The starting design is a 79-residue minibinder directed at an archaeal protein of the TIGR00725 family. All structures and binding effects described here are computed, and none has been measured.

Target sequence: MVSVIGPSDVGPDDHRYGIAYLIGKLLVDNGFRVMTGGLSGIMEAALKGARESASYREGDTIGVIPSLDPDDANPYCDIVIPTGLGIGRNLIVSSADGIIAVGGGSGTLSEIALSWQKGRPIAALDVPGWSGELADRALDDRRNGYVMGRASSPEEAVAHIMSHLDEGQC

Starting design: QRRKWSLRMYEVAIEIIEDYIQMLMAYMYRRYNDDDDDGGDDGDDDDDYEEELERAIRLLKMYRRKYRRLKRRRRRRRQ

This is the structural model for those sequences.
């Protein structure tokens, strides 16, 4: 299972929305379920794209939302988990087997850091926001020289995750 | 617009929450059993892990109950 993270205030006309859409589609094409924070923007785009995969099955799109009201989730979530944890739901989102970041602000940065501490492979899209700032970087020296993968395309992001899934032990 | 959950959807949700609980328990176990660890400056975090674990367990129990109810209903419809 792979999480896609990024800003909630990105509309369909933003280039990053299209990137997330294709990432979601490619993840399901490769047999992954897609998890998000369940809200708008990049989280929505990834699940919308996942539903367009020829390999898509009901239950492949997950929204882990901060509130208790399932109606707060975007319409592309097959599974809505209304946690009521607020920001604390980022701990669940960051616990996927792999993480793909598309831009983002402080919320995305917190999920990147949590995923890093959990030893997860992280692909960082080379776009404006924290994913672009952290691409090819390590957050500390505790992961045996691992650096977050710089991805210039949806394909590169998914390939980074697939090639590094067993390295989450570091 | 929310779909009624299938048995598969409950299984996926249960798996997600189970993995989260395993992670929380592993962090708590390492802290309690690591007598030689000198790096712990966040001794206040123990309460945060316990609260999160309790919330996660309640959520898991809720989804397991809903799963069992749905599974029983589908068995009855097949008979």
């Amino acid at each position: 299972m792979v999480s896609v993270i990024g800003p909630s205030d990105v509309g369909p006309d933003d280039h990053r929305y299209g990137i997330a859409y294709l990432i979601g589609k490619l993840l399901v094409d490769n047999g992954f379920r897609v998890m998000t924070g369940g809200l708008s923007g990049i989280m929505e785009a990834a699940l919308k794209g996942a539903r367009e995969s020829a390999s898509y099955r009901e239950g492949d799109t997950i929204g882990v939302i901060p509130s208790l009201d399932p109606d707060d989730a975007n319409p592309y979530c097959d599974i809505v988990i209304p946690t009521g944890l607020g920001i604390g739901r980022n701990l669940i989102v960051s616990s996927a087997d792999g993480i793909i970041a598309v831009g983002g602000g402080s919320g995305t940065l917190s999920e990147i850091a949590l995923s890093w501490q959990k030893g997860r492979p992280i692909a960082a899209l080379d776009v404006p926001g924290w994913s672009g700032e952290l691409a090819d970087r390590a957050l500390d020296d505790r992961r045996n020289g691992y650096v977050m993968g710089r991805a210039s395309s949806p394909e590169e992001a998914v390939a980074h995750i697939m090639s590094h899934l067993d390295e989450g032990q570091c | 617009q929310r779909r009624k959950w299938s048995l598969r959807m409950y299984e996926v949700a249960i798996e997600i929450i189970e993995d989260y609980i395993q992670m929380l328990m592993a962090y708590m176990y390492r802290r309690y059993n690591d007598d030689d660890d000198d790096g712990g400056d966040d001794g206040d975090d123990d309460d945060d892990y316990e609260e999160e674990l309790e919330r996660a367990i309640r959520l898991l129990k809720m989804y397991r109950r809903k799963y069992r109810r749905l599974k029983r209903r589908r068995r009855r419809r097949r008979q």

The binder sits on the target mainly through its first helix. Along this helix, Met9, Val12 and Ile16 cover a largely hydrophobic patch that includes the target's strand residues Ile62, Ile79 and Ile81. Farther on, binder Tyr20 lies against target Leu91 and Ile92, and binder Met23 against target Lys118. Binder Arg3, Arg8 and Glu15 form salt bridges at the margins. Trp5, in the binder's N-terminal loop, rests on target Ile79 and Val80, while Arg55, in its second helix, reaches target Leu85.

Each mutant carries one substitution in the binder and is compared with the parent sequence, meaning the best design up to that point.

The Lys4Gly mutant, set against the starting design, is predicted to be an equivalent binder. Position 4 lies in the N-terminal loop, where neither lysine nor glycine makes a lasting contact with the target. The parent sequence is retained.

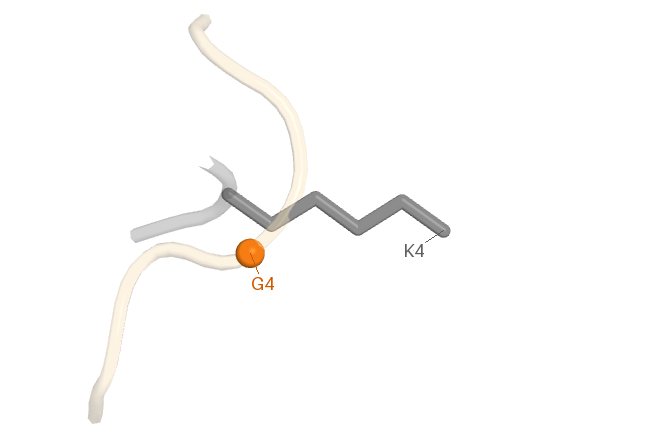
Lys4Gly, with no target residue near enough to draw; close-ups show the old side chain in gray, the new one in orange and target residues in blue. The close-ups each come from a single predicted structure, whose polar contacts are dashed; the text counts only contacts that most of the models share.

For the Met23Tyr mutant, the predicted affinity improves. Methionine at this first-helix position packs against target Lys118, and tyrosine keeps that contact while also reaching target Leu91. The broad aromatic ring probably bridges the leucine and the aliphatic part of the lysine, burying more nonpolar surface. The mutant becomes the parent sequence.

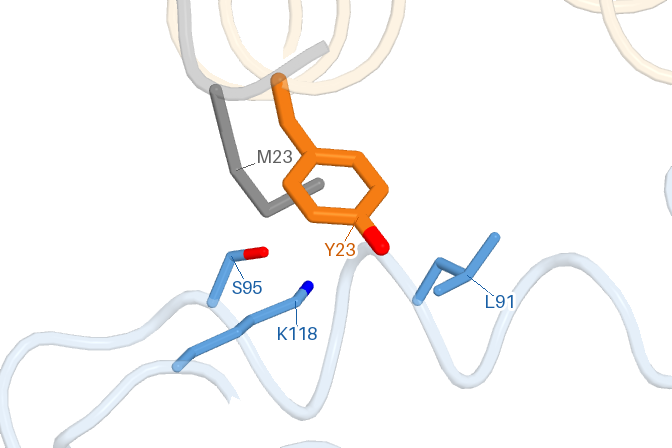
Met23Tyr with target Leu91, Ser95 and Lys118.

For Ser6Thr, computed binding is steady. Serine in this loop has no persistent partner, and threonine only grazes target Glu58, apparently too lightly to matter. The substitution is not kept.

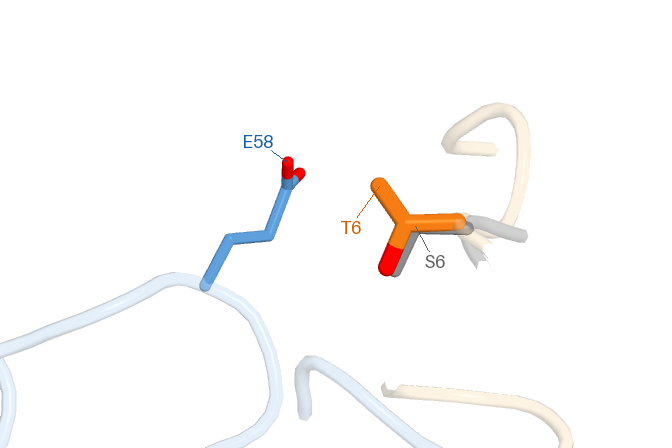
Ser6Thr with target Glu58.

There is reason to expect that Arg3Asn makes binding weaker. In the parent sequence, this loop arginine lies near the like-charged target Arg51, so removing its charge might seem helpful. It did, however, pair with target Glu58 and Asp78 in the starting design, and the loss of that attraction may count for more. The mutant cannot be placed reliably on the target, which leaves this explanation uncertain. Arg3 stays.

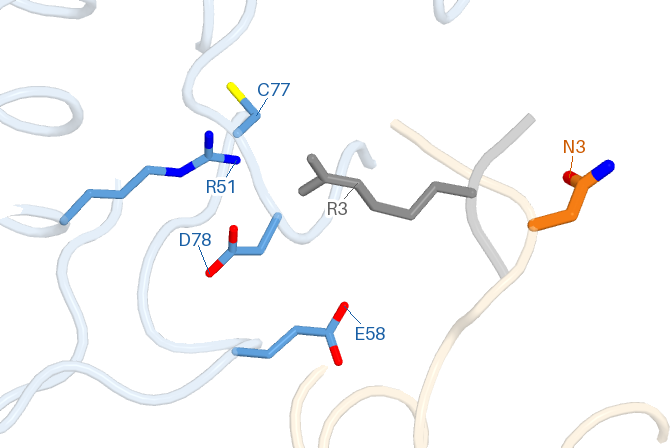
Arg3Asn, laid onto the parent's pose, with target Arg51, Glu58, Cys77 and Asp78.

Modelling indicates that Val12Ile greatly strengthens the interface. Valine in the first helix packs against target Arg33, Ile62 and Ile79; isoleucine holds these contacts and extends to target Gly59. Binder Arg2 also gains a hydrogen bond to the backbone of target Ala73. The extra methylene probably fills spare room in the hydrophobic patch while preserving the branched shape of valine. Ile12 is carried forward.

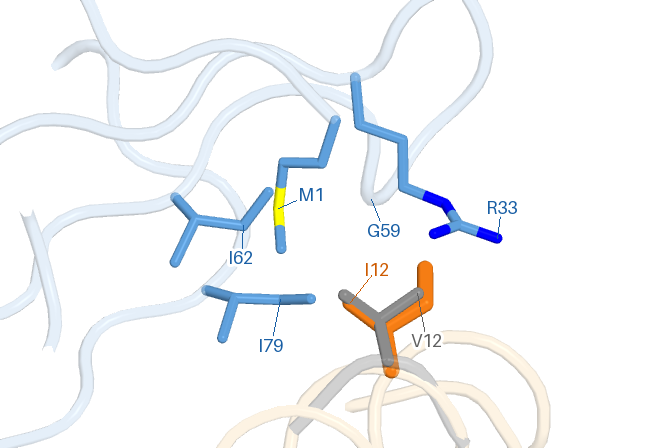
Val12Ile with target Met1, Arg33, Gly59, Ile62 and Ile79.

The Ala13Val mutant, compared with the new parent sequence, is predicted to be a much weaker binder. Alanine in the first helix only brushes target Ile79 and Ile81, whereas valine presses against both, and the hydrogen bond from binder Arg2 disappears. More contact is therefore not always a gain. The helix may lie too close to the target strand here to admit a branched side chain, and valine also favors helices less than alanine does. Ala13 is retained.

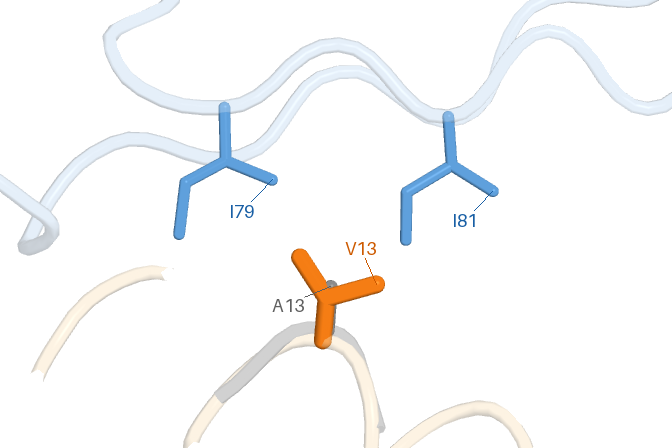
Ala13Val with target Ile79 and Ile81.

For the Glu52Tyr mutant, the computed affinity rises. Glutamate in the second helix lies against target Leu85, while tyrosine covers both Leu85 and Leu91. Elsewhere, binder Arg55 gains a hydrogen bond to the backbone of target Thr83, and Arg2 loses its bond to target Ala73. An aromatic ring plausibly suits these leucines better than a carboxylate, which is costly to shield from water. The mutant becomes the parent sequence.

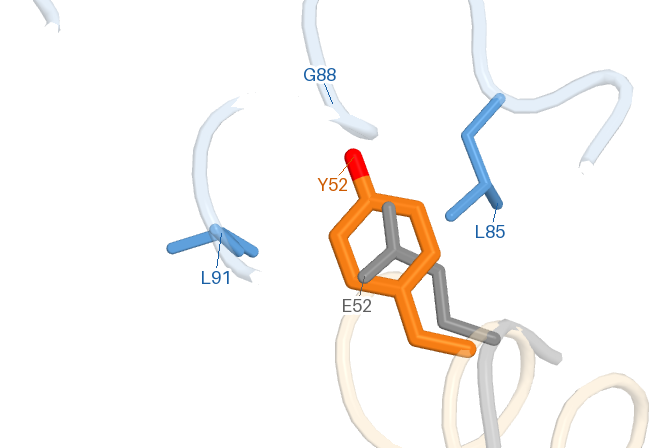
Glu52Tyr with target Leu85, Gly88 and Leu91.

For Met9Ser, predicted binding is lower. Methionine in the first helix spreads across target Glu58, Asp78 and Ile79. Serine still touches Ile79 and forms a hydrogen bond to Glu58, as binder Ser6 now does too, but the Asp78 contact and the bond from binder Arg55 to target Thr83 are lost. The new hydrogen bonds, which must compete with water, seem a poor exchange for the packing of a long side chain. Met9 stays.

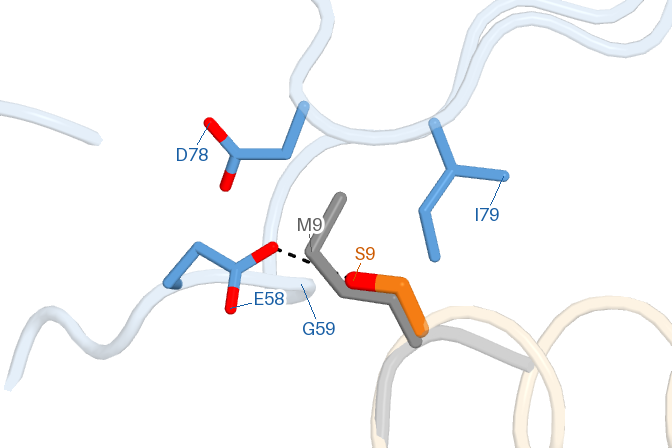
Met9Ser with target Glu58, Gly59, Asp78 and Ile79.

Tyr23Trp is expected to make binding neither stronger nor weaker. Tryptophan meets the same target residues as tyrosine, Leu91 and Lys118. Together with the earlier methionine result, this suggests that an aromatic ring spanning the pair is useful and that a larger ring adds little. Tyr23 is retained.

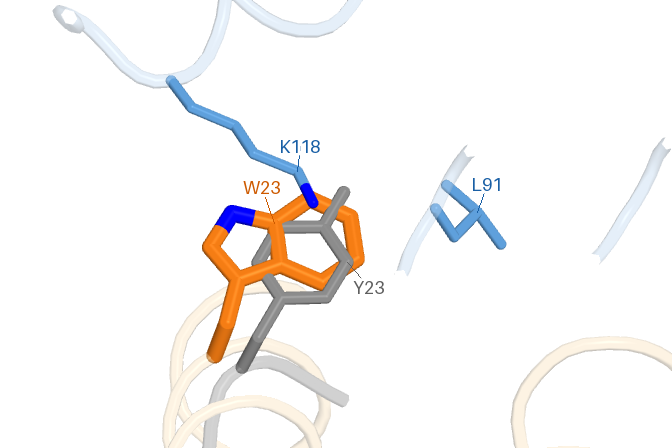
Tyr23Trp with target Leu91 and Lys118.

The model indicates that Ile12Met greatly weakens the interface. Methionine keeps the contacts with target Arg33, Ile62 and Ile79 but trades target Gly59 for target Met1. Other binder residues also lose partners: Met9 leaves target Asp78, Glu15 loses its salt bridge with target Arg33, and Arg55 its hydrogen bond to target Thr83. With isoleucine ahead of both valine and methionine, the site appears to select for shape as well as hydrophobicity, and the longer, unbranched chain may shift the helix. Ile12 stays.

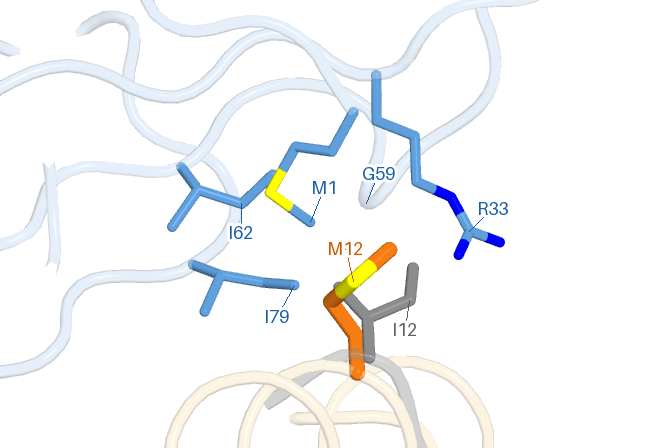
Ile12Met with target Met1, Arg33, Gly59, Ile62 and Ile79.

The Gln1Met mutant is predicted to bind about as well as the parent sequence. Neither residue engages the target consistently from the tip of the binder's N-terminal loop, and the substitution is not kept.

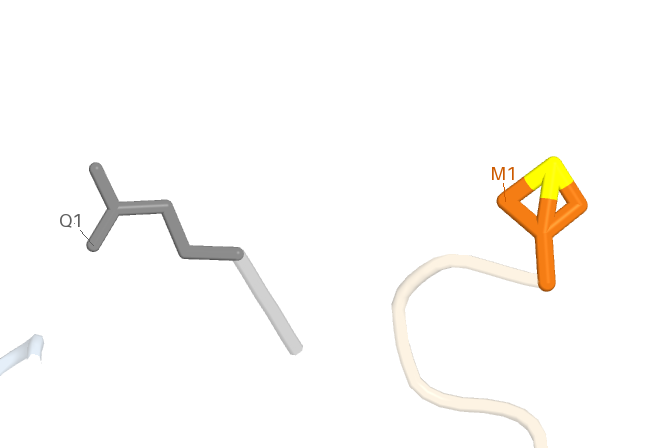
Gln1Met, with the parent binder laid onto the new pose and no target residue near enough to draw.

For the Tyr63Ile mutant, the modelled affinity declines. Tyrosine in the second helix lightly touches target Val80, Ile81 and Pro82, whereas isoleucine makes no stable contact, and binder Arg55 again loses its bond to target Thr83. The ring may help seat the second helix, although such faint contacts explain the result only in part. Tyr63 is retained.

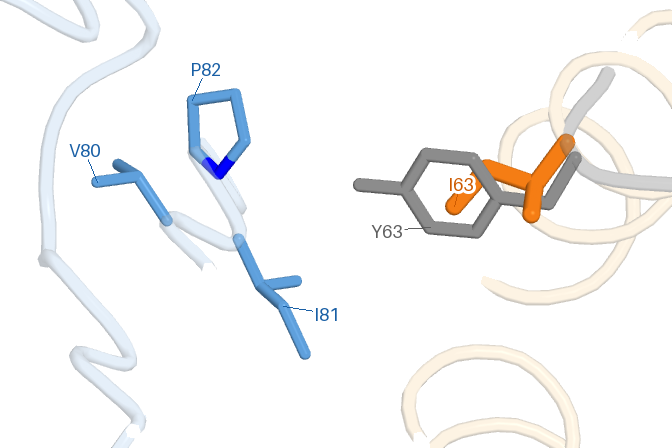
Tyr63Ile with target Val80, Ile81 and Pro82.

For Tyr20Phe, predicted binding is higher. Both rings pack from the first helix against target Leu85, Leu91 and Ile92. Binder Tyr52 gains a contact with target Gly88, while binder Arg8 moves off target Arg57, and Ile12 off target Gly59 and Ile62. These shifts do not clearly account for the gain. A likelier reason is that phenylalanine avoids placing a hydroxyl among nonpolar side chains. The mutant becomes the parent sequence.

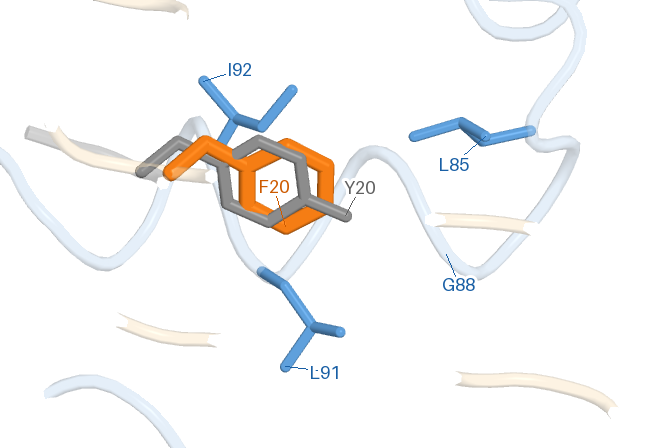
Tyr20Phe with target Leu85, Gly88, Leu91 and Ile92.

There is reason to expect that Glu51Arg leaves binding essentially unchanged. This second-helix position has no regular target partner with either charge. The contacts that binder Arg8 and Ile12 lost with Tyr20Phe return without a predicted benefit, which suggests that they are marginal. Glu51 stays.

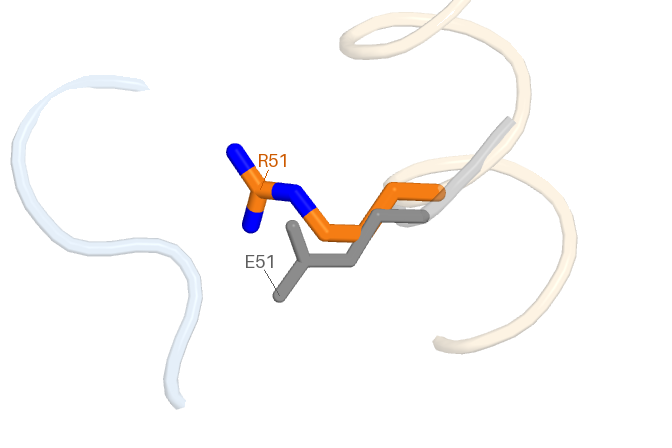
Glu51Arg, with no target residue near enough to draw.

In the model, Arg8Tyr leaves the strength of the interface intact. Arginine in the first helix sits near the like-charged target Arg33. Tyrosine replaces that pairing with a hydrogen bond to Arg33, and binder Ile12 regains target Gly59. The exchange looks favorable, so the contacts do not explain the neutral result; water may screen such interactions at the edge of the interface. Arg8 is retained.

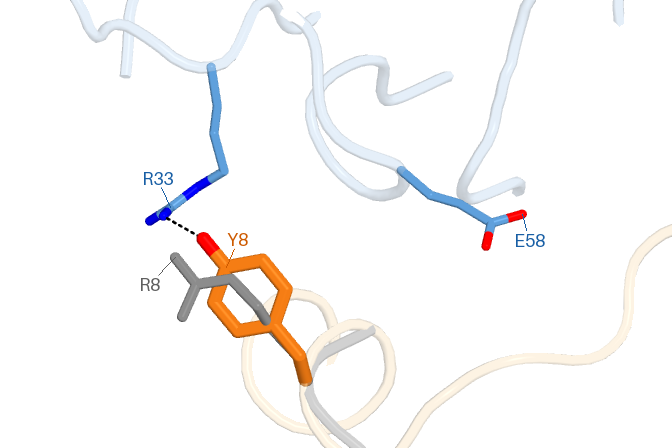
Arg8Tyr with target Arg33 and Glu58.

The best design overall combines Val12Ile, Tyr20Phe, Met23Tyr and Glu52Tyr. Its interface is modelled with confidence, and it is predicted to bind far better than the starting design.

Final design: QRRKWSLRMYEIAIEIIEDFIQYLMAYMYRRYNDDDDDGGDDGDDDDDYEEYLERAIRLLKMYRRKYRRLKRRRRRRRQ

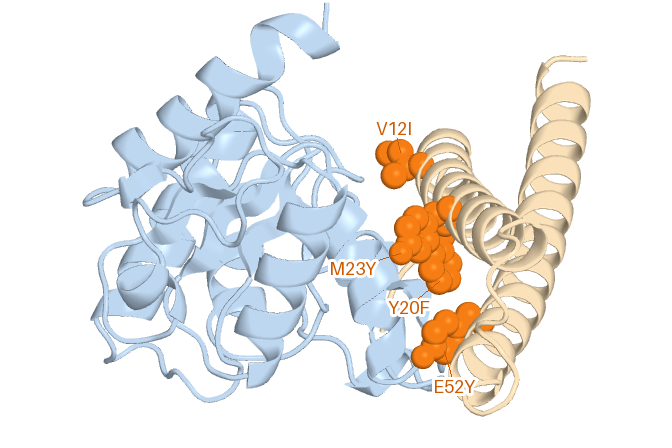
The final complex, with the target in pale blue, the binder in pale orange and the side chains that differ from the start as orange spheres.

For this target, the predictions favor well-fitted nonpolar packing in two regions. Around target Ile79 and Ile81, the interface rests on binder Trp5, Met9, Ile12 and Ile16. Here the preferred side chains are a long one at position 9, isoleucine rather than valine or methionine at position 12, and a small one at position 13. Around target Leu85, Leu91, Ile92 and Lys118, aromatic rings are favored: phenylalanine at binder position 20, tyrosine or tryptophan at 23, and tyrosine at 52. Binder Tyr49 also covers target Leu91, and binder Arg55 lies on target Leu85 while hydrogen-bonding to the backbone of target Gly84.

The predictions argue against crowding position 13, trading the packing of Met9 for a short polar side chain, or giving up Tyr63 or, less certainly, Arg3. The substitutions tried at binder positions 1, 4, 6, 8 and 51, which are peripheral or out of contact, offer no predicted gain.